Our target is the CRISPR-associated endoribonuclease Cas2 from Alphaproteobacteria.

Here is the target's sequence: MALFVISYDLHNQRDYPRIWQRLEELGAAKLLESLWLLDINNSTTEVRDHLKSYIDQDDSLAVIELKQGSMWATVRAMPNGINWLKQHLRS

And here is the starting design, a minibinder: SYLARQLSGPGGDAKLQAIAANEEALRAFARQVSREAGLTDEEDIEWVYQMFRFLVKPDGLTLRQLIRTFRRMARRHRGSEDAEILERVVRVLQ

Every structure and binding outcome that follows is a computer prediction rather than a measurement.

We begin with G60Q, in a loop of the binder. The model cannot place the starting design on the target with confidence, so we can assign G60 no partners. Probably, G60Q leaves the binder holding the target about as tightly as before. The glutamine finds no lasting contact, and the starting design remains the current lead.

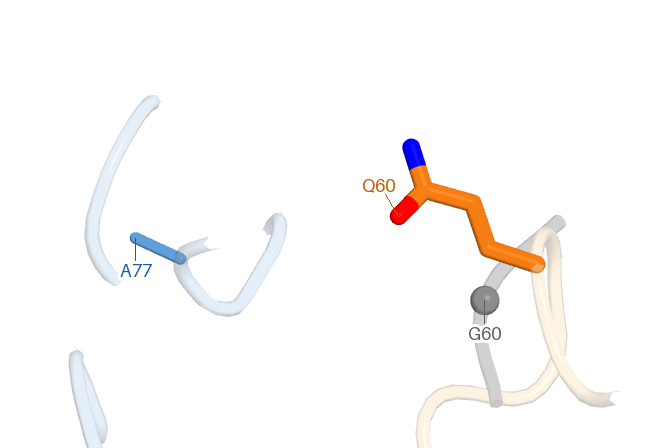
G60Q near target A77, with the old binder laid onto the new pose, the old side chain in gray, the new one in orange and target residues in blue. The close-ups each come from a single predicted structure, whose polar contacts are dashed; the discussion ignores those that don't recur across predictions.

Next comes R53Y, in the binder's fourth helix, again with no reliable pose to tell us what the old residue touches. In the model, R53Y renders the binder stickier toward the target, and this variant becomes the current lead. Y53 has no stable contact with the target, so the contacts don't explain the gain.

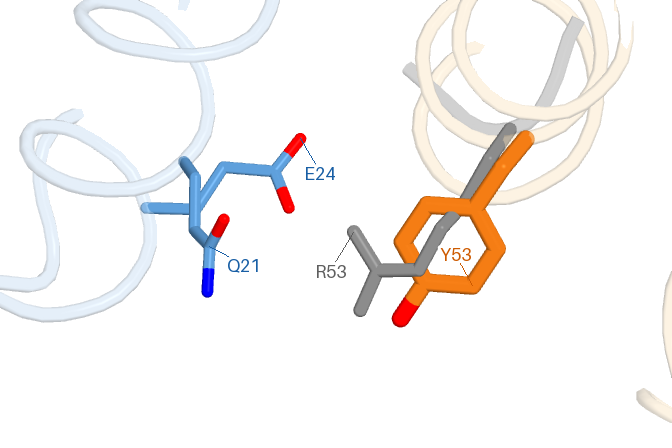
R53Y, with target Q21 and E24.

One position along, we have F54A. The binder's F54 rests against P17, W20, Q21 and E24, all on a target helix. The predicted verdict on binding: worsened. With alanine there, the model no longer settles on a pose. A methyl group presumably cannot fill the space that the ring covers, and we keep F54.

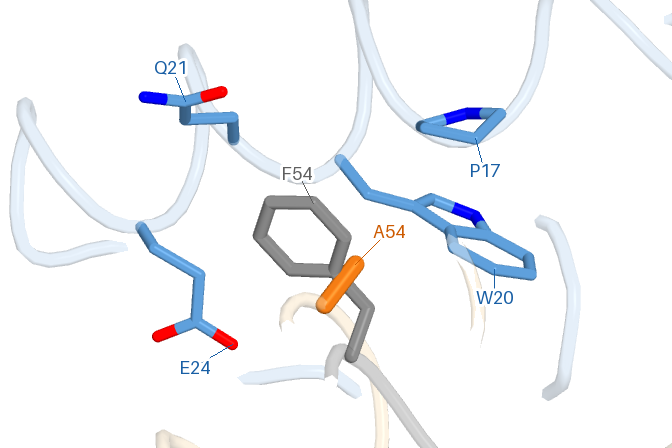
F54A, with target P17, W20, Q21 and E24.

Now take D44R, in the same binder helix, where D44 forms a salt bridge with target R14. Following this swap, the target is expected to be bound far more weakly than by the current lead. Again, no dependable pose emerges. The likely cause is that an attractive pair of charges gives way to two arginines that repel each other. D44 stays.

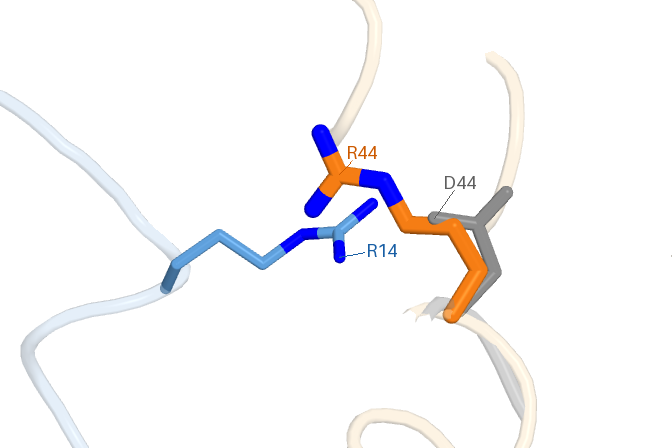
D44R and target R14, with the variant laid onto the earlier design's pose.

We return to the phenylalanine lying against target P17, W20, Q21 and E24, this time with F54H. Our calculations indicate that this swap favors complex formation. Histidine keeps all four contacts and adds a hydrogen bond to E24. Together with the alanine result, this suggests that the site needs a ring's bulk, and that a ring with polar nitrogens better suits its acidic edge. H54 joins the current lead.

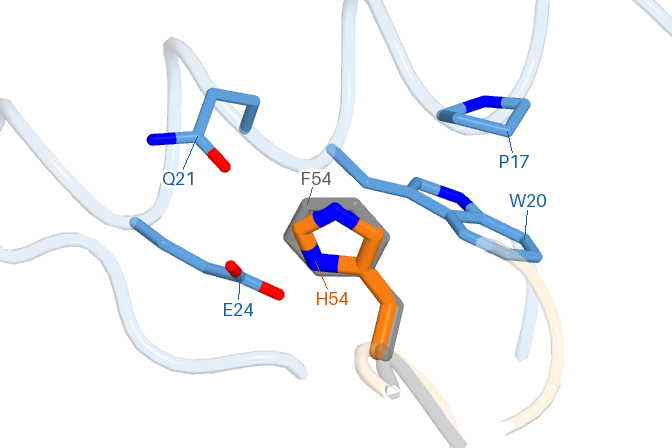
F54H, with target P17, W20, Q21 and E24.

The next step is P58K, toward the end of the fourth helix, where the proline's backbone makes a hydrogen bond to target N80. Applied to the current lead, P58K is predicted to favor binding strongly, and we carry it forward.

K58 retains the backbone bond and lies against target E24. Elsewhere, binder W47 now meets target P17 and binder M73 meets Q13, although binder D59 comes close to the like charge of E24. Lysine's long, positive side chain plausibly suits this acidic neighborhood, and removing a proline may let the helix seat itself better.

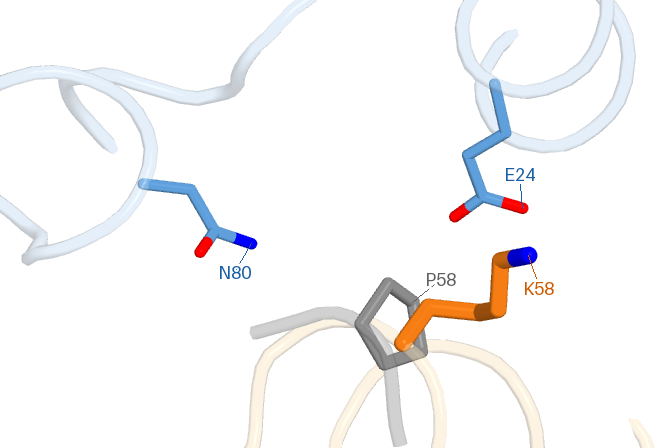
P58K, with target E24 and N80.

Here two swaps arrive together: A74L in the fifth helix and L86S in the sixth. Both old residues only graze target Q13. The pair probably leaves the binder gripping the target more tightly, and both enter the current lead.

L74 makes no persistent target contact, while S86 forms a hydrogen bond to Q13. Binder W47 also gains a hydrogen bond to the Q13 backbone, and binder H77 now packs against target Y16 and hydrogen-bonds to it. A small hydroxyl side chain seems a natural partner for glutamine, but neither swap is tested alone, so we cannot divide the credit.

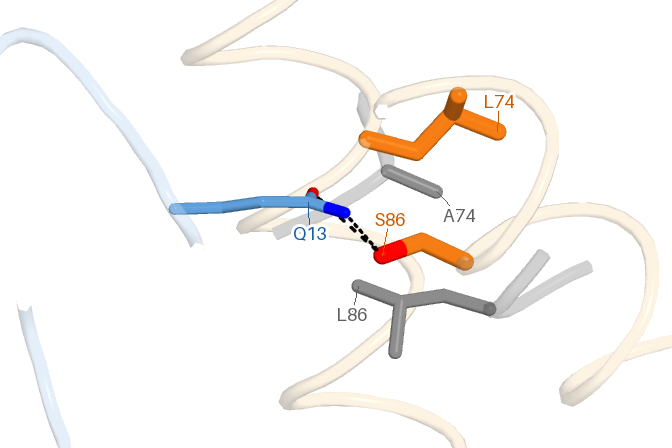
L86S and A74L, with target Q13.

We move to a binder loop for N22D. The asparagine has no regular partner on the target. As modelled, the swap makes the binder no more or less sticky. The aspartate finds no partner either, so its charge is probably too far away to matter. The current lead is unchanged.

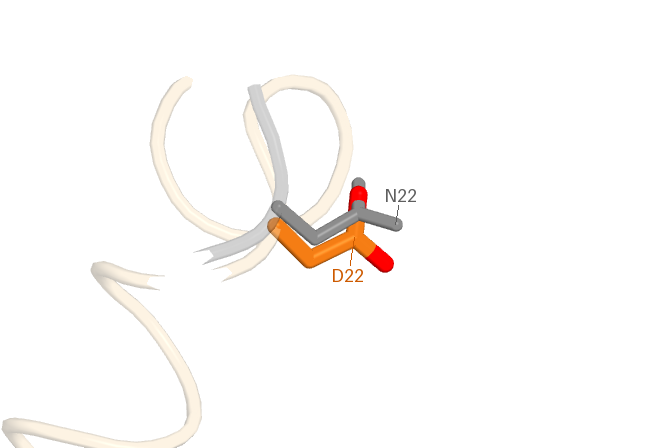
N22D, with no target residue close enough to be drawn.

Back in the fifth helix, consider R72H. The arginine lies against E33, in a target loop, and forms a salt bridge with it. The computed verdict on binding: steady. H72 hydrogen-bonds to E33, and binder R76 picks up a salt bridge with target D9. These may offset the lost bridge, but with no clear gain we keep R72.

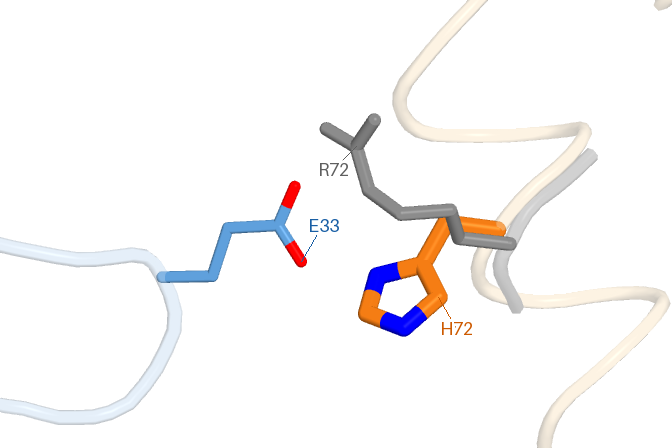
R72H, with target E33.

Then comes I85Q, in the sixth helix, where the isoleucine just brushes target Q13 and R14. After this swap, the target is predicted to be bound less well than by the current lead. Q85 does make a hydrogen bond to R14, so the contacts alone don't account for the loss. Perhaps isoleucine supports the binder's own hydrophobic packing. We retain I85.

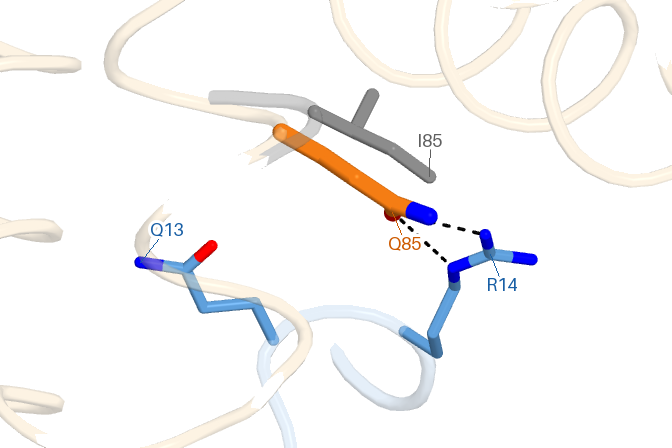
I85Q, with target Q13 and R14.

With R72K, we revisit the arginine that packs and pairs with target E33. Our calculations show this swap to be roughly neutral toward complex formation. Lysine preserves the salt bridge, though not the packing. Since arginine, histidine and lysine fare alike, a polar link to E33 may be all this position needs. R72 remains in place.

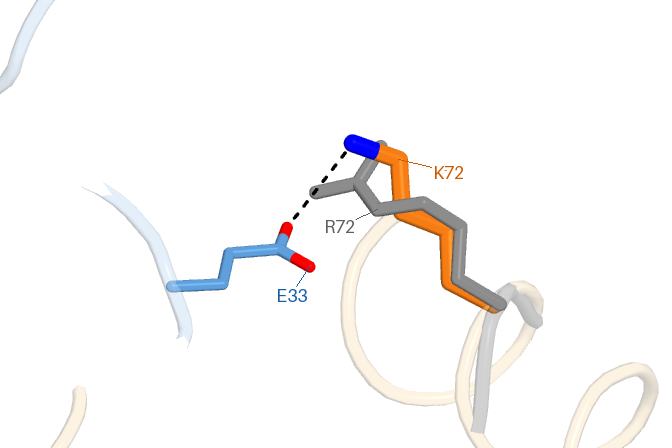
R72K, with target E33.

Our next swap is Q50L, in the fourth helix, where the glutamine leans on target P17. Applied to the current lead, it is predicted to make little difference to binding. Leucine leans on P17 too, which suggests that either side chain offers enough surface for the proline ring. We stay with Q50.

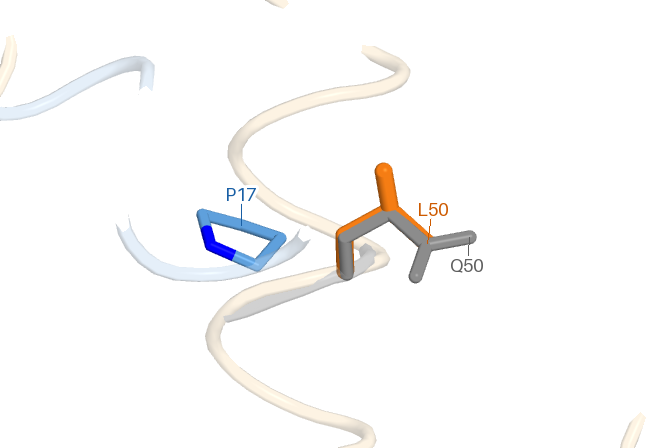
Q50L, with target P17.

Farther along that helix is L55Y. The leucine sits against target W20. Tyrosine probably leaves the binder attached less tightly. Y55 still reaches W20, but its neighbor H54 loses its packing against target E24. The larger side chain may nudge the helix out of position, so we keep leucine.

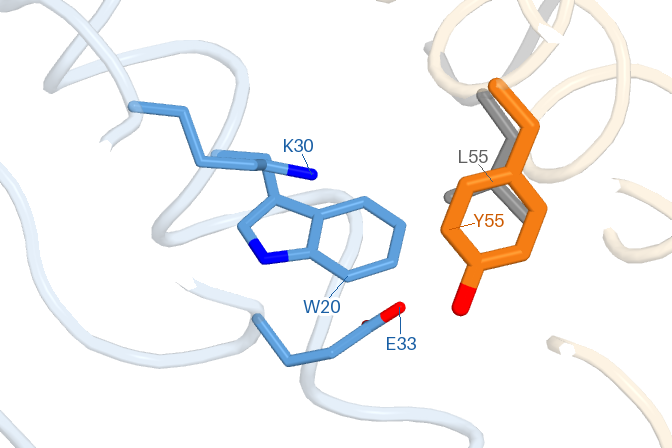
L55Y, with target W20, K30 and E33.

Now we try W47N. This binder tryptophan covers target Q13, R14 and P17 and hydrogen-bonds to the Q13 backbone. In the prediction, W47N renders the binder much less sticky toward the target.

N47 touches only R14, with a hydrogen bond to its backbone. Binder D82 rearranges its hydrogen bonds around Q13 and R14, and binder M73 reaches target W20. These adjustments apparently cannot replace a broad ring that spans three residues while also donating a hydrogen bond. W47 stays.

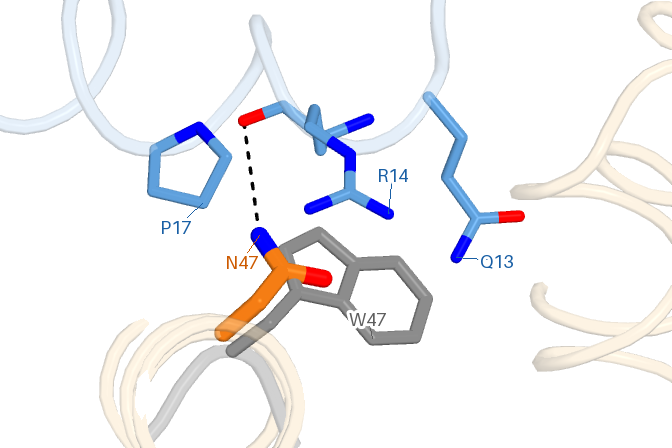
W47N, with target Q13, R14 and P17.

With L55F, we come back to the leucine beside target W20. The predicted verdict on binding: greatly worsened. F55 maintains contact with W20, but binder H54 loses its packing against P17, Q21 and E24. Both aromatic replacements disturb the same neighbor, so I would infer that a rigid ring fits poorly here, although it is unclear why phenylalanine costs more than tyrosine. The current lead keeps L55.

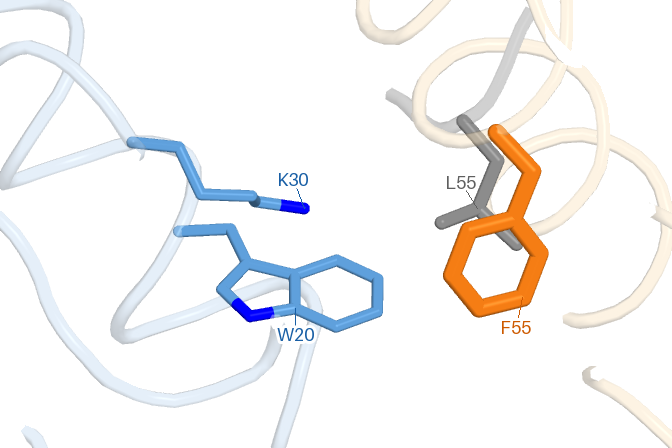
L55F, with target W20 and K30.

Let's look at M51A, in the middle of the fourth helix, where methionine nestles against target P17 and W20. With this swap, the target is expected to be bound far less well than by the current lead.

The pose shifts, and A51 touches Y16 instead. Binder W47 loses its hold on Q13 and P17. Binder E43 and E46 find target R14 and R18, while binder E23 ends up near the like charge of target E25. The methionine seems to fill a space that keeps the whole helix in register, and we retain it.

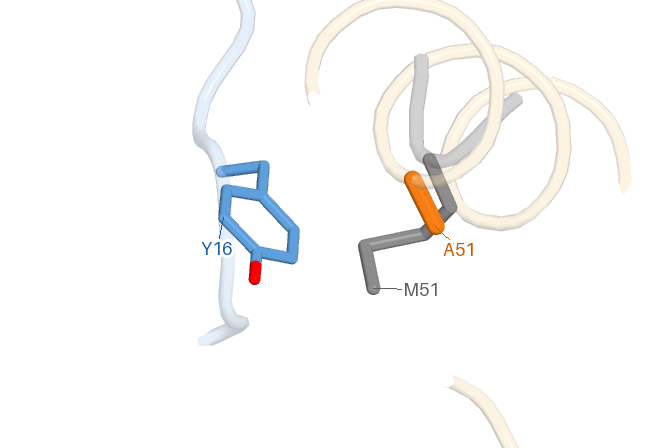
M51A and target Y16, with the old binder laid onto the new pose.

M51F puts a ring in place of that same methionine against target P17 and W20. Our calculations indicate that it disfavors complex formation, though less severely than alanine. F51 keeps both contacts and adds Y16, yet binder W47 comes away from P17 and binder M73 from Q13. The site seems to call for hydrophobic bulk that can flex to fit. M51 stays.

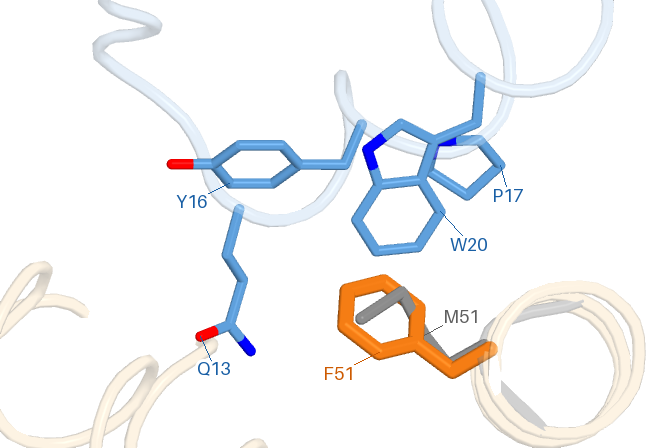
M51F, with target Q13, Y16, P17 and W20.

The best design overall carries R53Y, F54H, P58K, A74L and L86S. It is predicted to bind far better than the starting design, and the model is confident about its interface.

Here is its sequence: SYLARQLSGPGGDAKLQAIAANEEALRAFARQVSREAGLTDEEDIEWVYQMFYHLVKKDGLTLRQLIRTFRRMLRRHRGSEDAEISERVVRVLQ

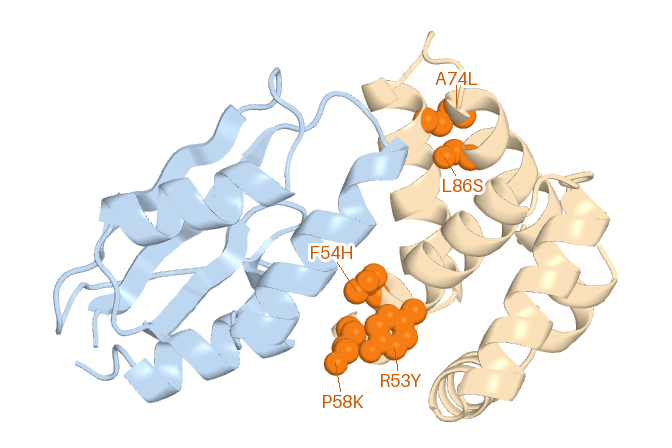
The whole final complex, with the target in pale blue, the binder in pale orange and the side chains that differ from the start as orange spheres.

So what does this target want? The predictions favor a binder helix laid along the target's Q13 to E24 stretch, with closely fitted side chains: a broad tryptophan at 47 over Q13, R14 and P17, a flexible methionine at 51 against P17 and W20, a polar ring at 54 that can hydrogen-bond to E24, and leucine at 55 against W20.

Around that center, they favor an acidic residue at binder position 44 facing target R14, and lysine over proline at 58 beside E24. The modelled rim also pairs binder D82 with R14, D59 with K30, and R72 and R76 with E33, while M73, H77 and S86 engage the target's Q13 and Y16 patch. Binder positions 22, 50 and 72 tolerate the alternatives tried.

The predictions argue against shrinking the binder's side chains at 47, 51 or 54, putting aromatic rings at 51 or 55, placing a positive charge at 44, or trading the isoleucine at 85 for glutamine. They favor a new contact only where the surrounding fit survives.